The target is a BACON domain-containing protein from Alistipes.

Target sequence: MPLAACDDNNPETTDSAVVYTAEGSVNAGDVEKSITLYTTCDWTAAGDEWIMVEPAGGSRGIFAVRLSFGANGTGSPRTGTVTFTAGSCKETYTFTQKAE

Starting nanobody (VHH) binder, numbered sequentially: EVQLVESGGGVVQPGRSLRLSCAASGFTLSDYSNHWVRQAPGKGLEWIGNIDSSGDTNYNPSLKSLVTISRDDSTNTLYLQMNSLRAEDTAIYYCARLDFSSGPGMQNYWGKGTLVTVSS

Backbone model:
């Protein structure tokens, strides 16, 4: 459930960011993935250079977040990392995109 | 105008089942991803799951065996079936339409919630 690490403008409790979507892999030809994020304060998101994150930030609440990354033409599996920052708290989400 | 109205809450005994409804108006449920979320007394929000426009469902891993989300397109109604209820399932249950929008005035819509109390 909520982590006790993000203490920002929330007057009630110290919580953080939780990604409800399990980590795992996607196929080489997949171009996007949706995840569900919960935060207790304002947040921003940043992914590896090859990953676009939409939305890249918001207020507290529950959000559907789209990760867009294109097909994997590199010839090897690649690991994507997206970091969500909510106050002083950081939560990372990783996934593997398989090779062709 | 977009509205989501939950119903079906009430007091139930542990071990029982309960189905919640969410009547949507002002939009067609099957065009969006629609979600169930709950908030227990004194706790934060807990995502239960969603059903997307394709009809695919995803669930919070900790609740997956206990809940089922479905949609009736003919009545534009979202359902949450809950089984084997326990005291920790006591919460206000909300339905929500969550969009990928990120700017000010984000297009997330929530119902007012329906209270479920699981008590012996």

All structures and binding effects described here come from computation rather than measurement.

## Mutant 1

Once p.Met106Glu is introduced into the starting binder, the predicted interaction persists essentially unaltered. Met106 in the CDR3 loop rests against target Phe63, whereas glutamate finds no lasting contact. The binder shifts, its framework gaining a backbone hydrogen bond from Leu45 to target Tyr20 and packing between Trp110 and target Ile62, which may offset the loss. The starting design remains the parent.

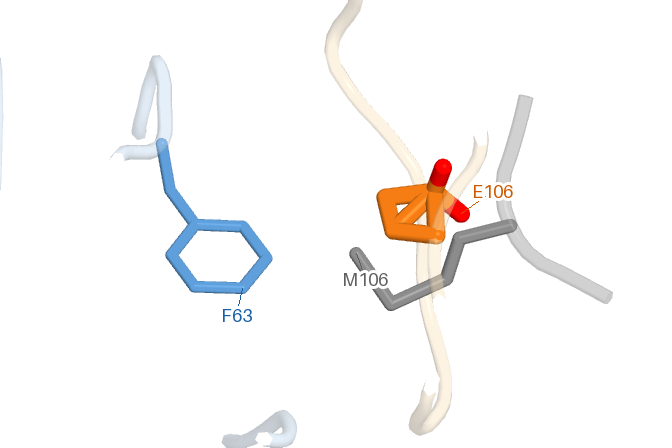
The p.Met106Glu change beside target Phe63, with the old side chain gray, the new one orange and target residues blue. Here and below, any dashes link polar atoms that lie close in one sampled model; the text follows the consensus of the predictions, so the two can differ.

## Mutant 2

In brief, the prediction for p.Leu98His + p.Ser101Ile + p.Ser102Ile is much worse. In the parent's CDR3, Leu98 packs against target Ile62, Ser101 grazes target Pro55, and Ser102 has no stable partner. The mutant cannot be placed reliably on the target, and no single change can be blamed. All are discarded.

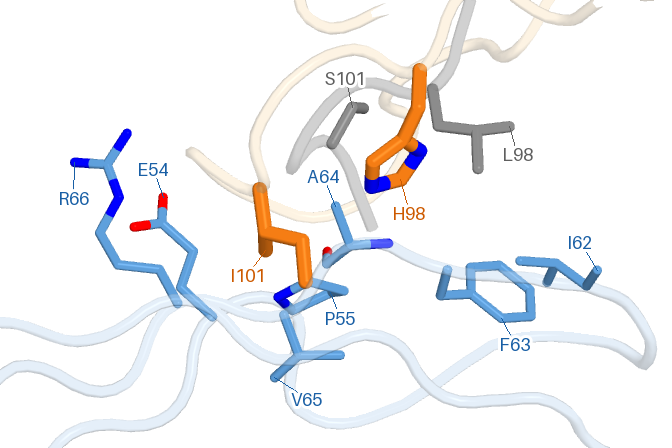
The p.Leu98His + p.Ser101Ile changes overlaid on the parent's pose, with target Pro55, Ile62 and neighbouring residues.

## Mutant 3

The sequence containing p.Ser54Gly is predicted to bind about as tightly as the parent. This CDR2 position makes no persistent target contact as serine or glycine, consistent with a dispensable hydroxyl. The parent is retained.

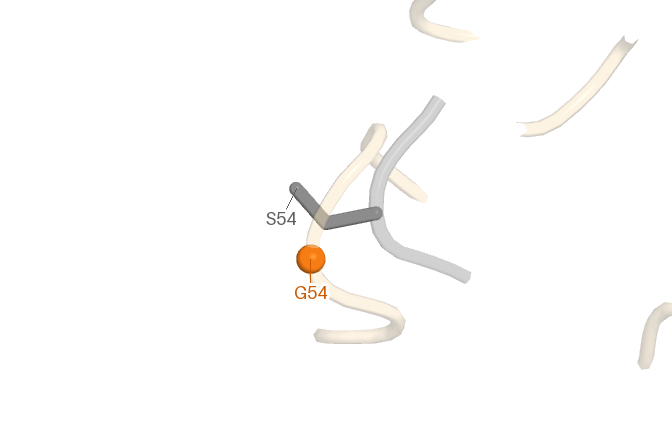
The p.Ser54Gly change, with no target residue near enough to draw.

## Mutant 4

With p.Asp99Ser in place, the binder is expected to bind better. Both residues only brush target Ala64 from CDR3, so the contacts do not explain the benefit of removing this negative charge. The mutant becomes the parent.

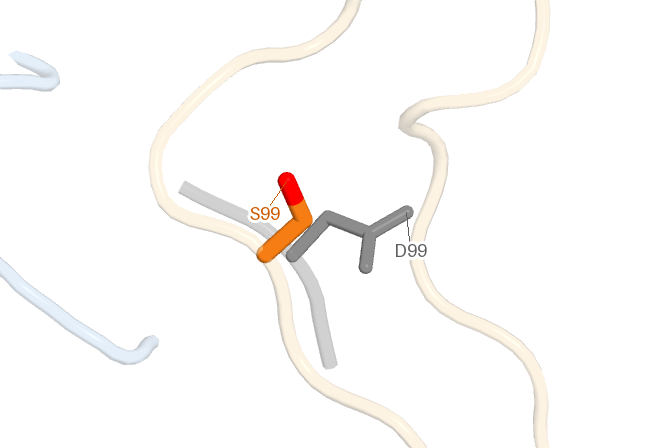
The p.Asp99Ser change, with no target residue within drawing range.

## Mutant 5

For p.Leu98Trp, predicted binding gets much worse. Binder Leu98 lightly touches target Ile62, Phe63 and Ala64, while the tryptophan mutant has no dependable binding geometry. The indole may be too bulky to fit beside this target strand. The change is dropped.

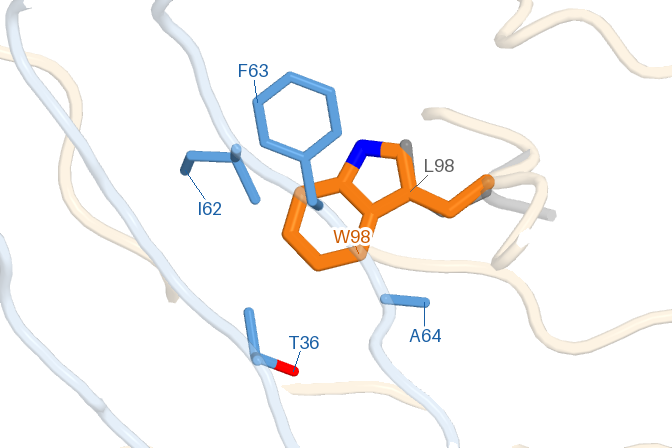
The p.Leu98Trp change overlaid on the parent's pose, with target Thr36, Ile62, Phe63 and Ala64.

## Mutant 6

Once p.Phe100Thr is introduced, the modelled interaction weakens sharply. Phe100 in CDR3 lies across target Ser34, Ala64, Val65 and Arg66, and its replacement leaves no well-defined complex. A small, polar threonine probably cannot cover the surface that the ring spans in this pose. The parent is kept.

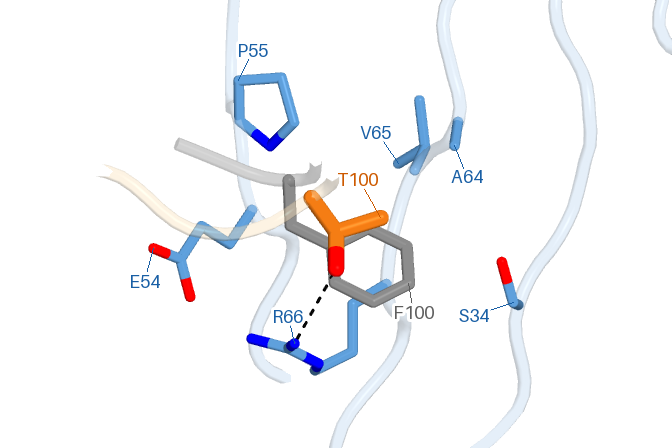
The p.Phe100Thr change near target Ser34, Ala64, Val65 and Arg66.

## Mutant 7

In a word, the prediction for p.Leu98Glu + p.Met106Glu + p.Gln107Phe is better. In the parent, Leu98 makes only glancing contacts, and Met106 and Gln107 make none that last. The pose now shifts, bringing Glu98 against target Ala64, Glu106 against target Phe63, and Phe107 against target Ile62 and Ala64, a nonpolar patch suited to a phenyl ring.

Binder Pro104 also settles on target Glu54 and Arg66, and binder Gly105 forms a main-chain hydrogen bond with target Ala64. In exchange, binder Asn60 leaves target Tyr20, and binder Phe100 leaves target Ser34 and Ala64. Although p.Met106Glu alone is neutral in the starting design, the gain here cannot be assigned to one change. All three are carried forward.

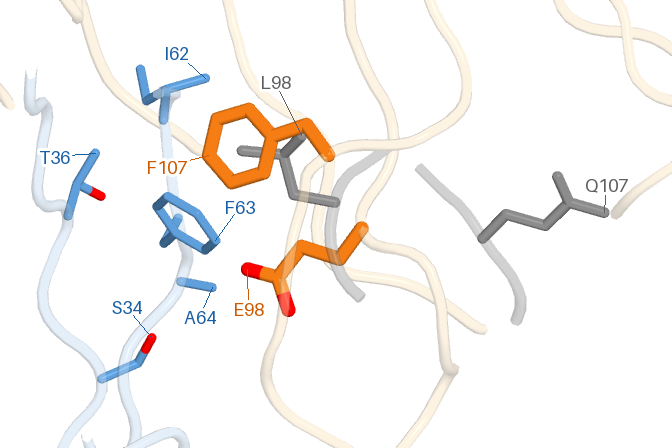
The p.Leu98Glu + p.Gln107Phe changes near target Ile62, Phe63 and Ala64, with the old binder overlaid on the new pose.

## Mutant 8

The sequence containing p.Leu29Ile binds with roughly unchanged predicted tightness. Neither isomer engages the target steadily from CDR1. Binder Phe107 loses its packing against target Ala64 at no evident cost. The change is not adopted.

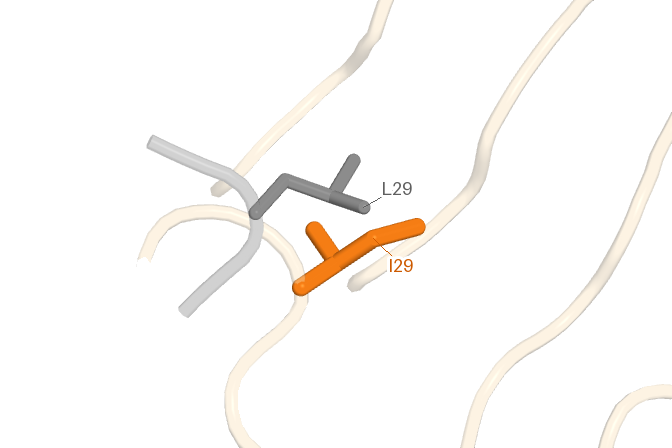
The p.Leu29Ile change, with no target residue close enough to show.

## Mutant 9

With p.Gly105Val in place, the binder is expected to bind far worse. The backbone of binder Gly105 hydrogen bonds to that of target Ala64, and the valine mutant yields no credible docking arrangement. A side chain here may obstruct this close approach or disfavor a loop conformation open to glycine. Gly105 stays.

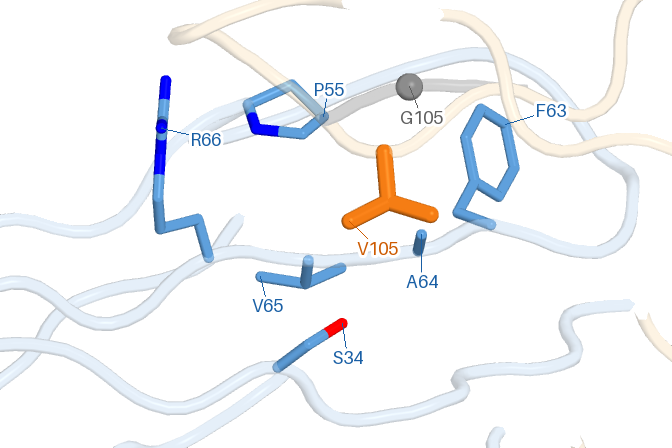
The p.Gly105Val change overlaid on the parent's pose, with target Pro55 and Phe63 through Arg66.

## Mutant 10

When it comes to p.Ser33Thr + p.Ser54Gly + p.Ser102Gly, predicted binding gets better. Binder positions 33 in CDR1 and 54 in CDR2 lack stable target contacts before and after. Position 102 keeps its hydrogen bond to target Arg66, which uses the binder's backbone and so needs no serine side chain.

Binder Phe107 gains a main-chain hydrogen bond with target Ile62. Glycine at 102 might help CDR3 settle along the strand, but only p.Ser54Gly has been tried alone, with a neutral result in an earlier parent. The triple mutant becomes the parent.

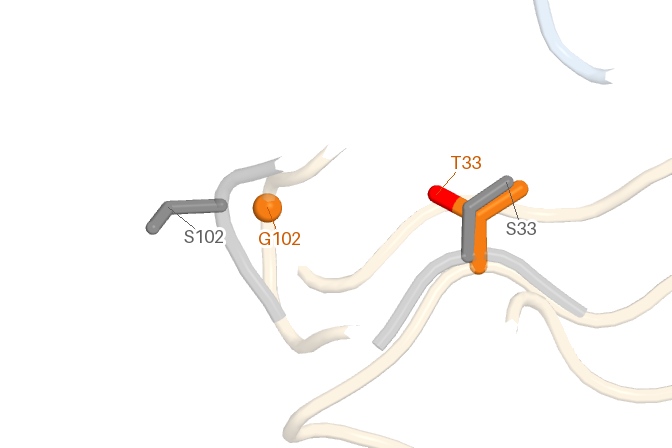
The p.Ser33Thr + p.Ser102Gly changes, with no target residue within drawing range.

## Mutant 11

Once p.Asp31Ser is introduced, the computed interaction remains much the same. Neither residue holds a target contact from this CDR1 position, suggesting that its charge matters little. The parent is unchanged.

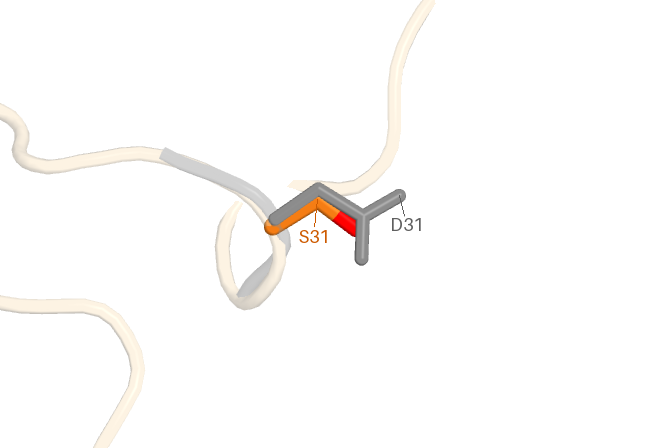
The p.Asp31Ser change, with no target residue near enough to draw.

## Mutant 12

Summed up in a word, the predicted binding of p.Asn108Ala is better. Neither asparagine nor the smaller alanine touches the target consistently at this CDR3 position, leaving the gain unexplained by contacts. The change is carried forward.

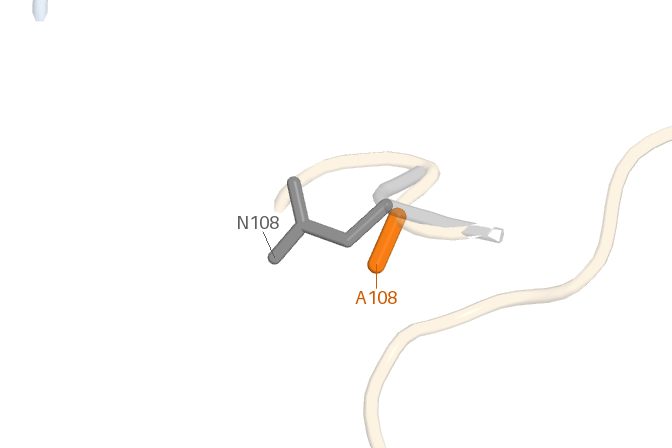
The p.Asn108Ala change, with no target residue close enough to show.

## Mutant 13

The sequence containing p.Glu98Ile + p.Glu106Ile + p.Phe107His is predicted to bind far more loosely. In the parent, Glu98 meets target Ala64, Glu106 meets target Phe63, and Phe107 covers target Ile62 through Ala64 while bonding to the Ile62 backbone. The mutant has no reliable placement. Branched isoleucines may fit poorly, or polar histidine may suit the nonpolar patch less well, but these effects cannot be separated. The parent is retained.

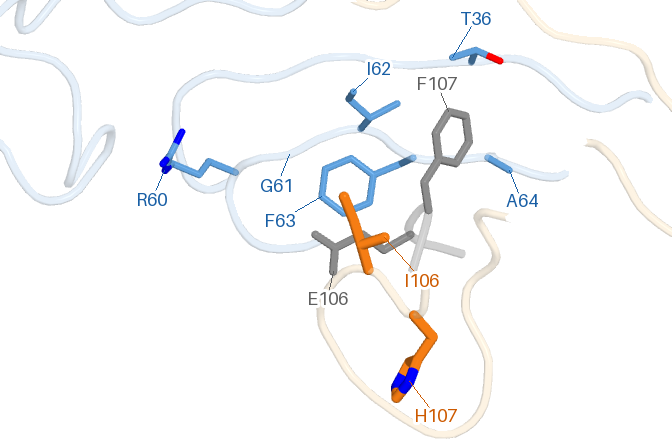
The p.Glu106Ile + p.Phe107His changes near target Thr36 and Arg60 through Ala64.

## Mutant 14

With p.Gly105Glu in place, the binder is expected to bind much worse. The parent's backbone pairing between Gly105 and target Ala64 gives way to an uncertain complex. Since charged glutamate and nonpolar valine fare alike, the likely problem is the loss of glycine's small size or flexibility. The change is rejected.

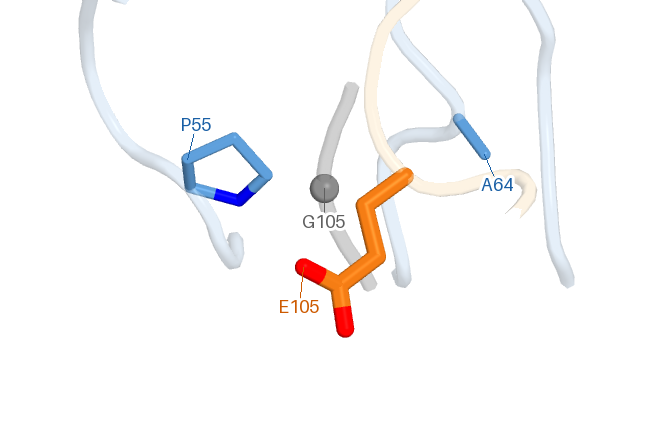
The p.Gly105Glu change beside target Pro55 and Ala64.

## Mutant 15

For p.Phe107Trp, modelled binding gets far worse. Binder Phe107 combines a backbone bond to target Ile62 with packing across Ile62, Phe63 and Ala64, whereas the mutant cannot be positioned with confidence. The larger ring system may push the paired backbones apart. Phe107 is kept.

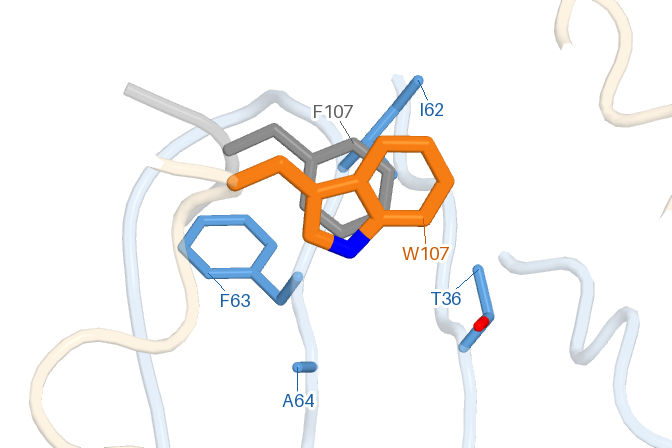
The p.Phe107Trp change with target Thr36, Ile62, Phe63 and Ala64.

## Mutant 16

Once p.Phe107Val is introduced, the predicted interaction holds at about the same strength. Valine preserves both the backbone bond and the packing with target Ile62, although it no longer reaches target Phe63 or Ala64. Elsewhere, binder Asn60 regains target Tyr20, while binder Glu46, Trp47 and Glu98 lose packing against target Tyr20, Ile62 and Ala64, respectively. An aromatic ring thus appears unnecessary at 107, but the parent stays.

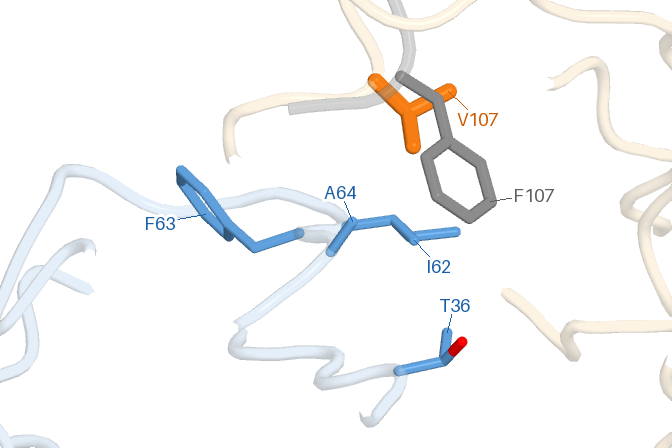
The p.Phe107Val change with target Thr36, Ile62, Phe63 and Ala64.

## Mutant 17

In short, the prediction for p.Gly103Ile + p.Pro104Ala + p.Gly105Glu is far worse. In the parent's CDR3, Gly103 skims target Arg66, Pro104 rests on target Glu54 and Arg66, and Gly105 pairs with target Ala64. No trustworthy bound arrangement emerges for the mutant. Because p.Gly105Glu alone causes a large loss, the result says little about the other two changes. None is kept.

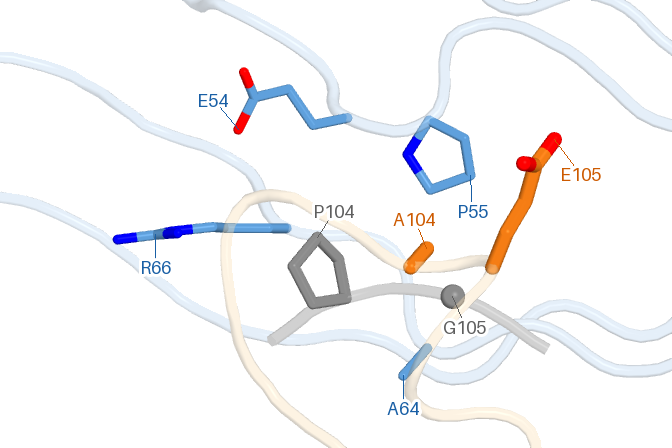
The p.Pro104Ala + p.Gly105Glu changes with target Glu54, Pro55, Ala64 and Arg66.

## Final design and target preferences

The best design is mutant 12, which has a confidently modelled interface and is predicted to bind far better than the start. It carries p.Ser33Thr + p.Ser54Gly + p.Leu98Glu + p.Asp99Ser + p.Ser102Gly + p.Met106Glu + p.Gln107Phe + p.Asn108Ala.

Final sequence: EVQLVESGGGVVQPGRSLRLSCAASGFTLSDYTNHWVRQAPGKGLEWIGNIDSGGDTNYNPSLKSLVTISRDDSTNTLYLQMNSLRAEDTAIYYCARESFSGGPGEFAYWGKGTLVTVSS

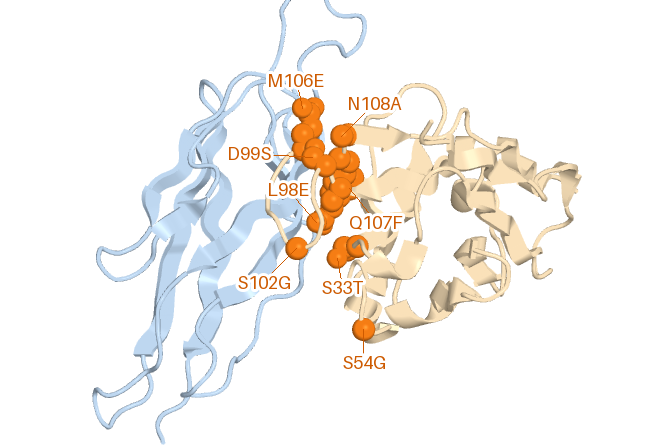
The final complex, with the target pale blue, the binder pale orange and side chains that differ from the start as orange spheres.

The predictions favor a CDR3 that lies along the target strand from Ile62 to Arg66, with backbone hydrogen bonds from binder positions 107, 105 and 102 to target Ile62, Ala64 and Arg66, respectively. Position 105 favors glycine, and 107 a moderately sized hydrophobic residue, phenylalanine or valine. Binder Glu98, Pro104 and Glu106 add packing, although their individual contributions are not isolated. Binder Ser99 and Ala108 help for reasons the contacts do not reveal.

The framework supplies a largely nonpolar surface, untested by substitution. Its Val37, Trp47 and Trp110 gather around target Ile62, and Leu45 makes backbone hydrogen bonds to target Tyr20 and Tyr38. Binder Glu46 and Trp47 also meet target Tyr20, and binder Pro61 meets target Ala22.

The predictions disfavor valine or glutamate at binder position 105, tryptophan at 107 and, at least in the earlier pose, tryptophan at 98 or threonine at 100. Overall, they favor close backbone pairing and moderate nonpolar packing over the largest side chains beside this strand.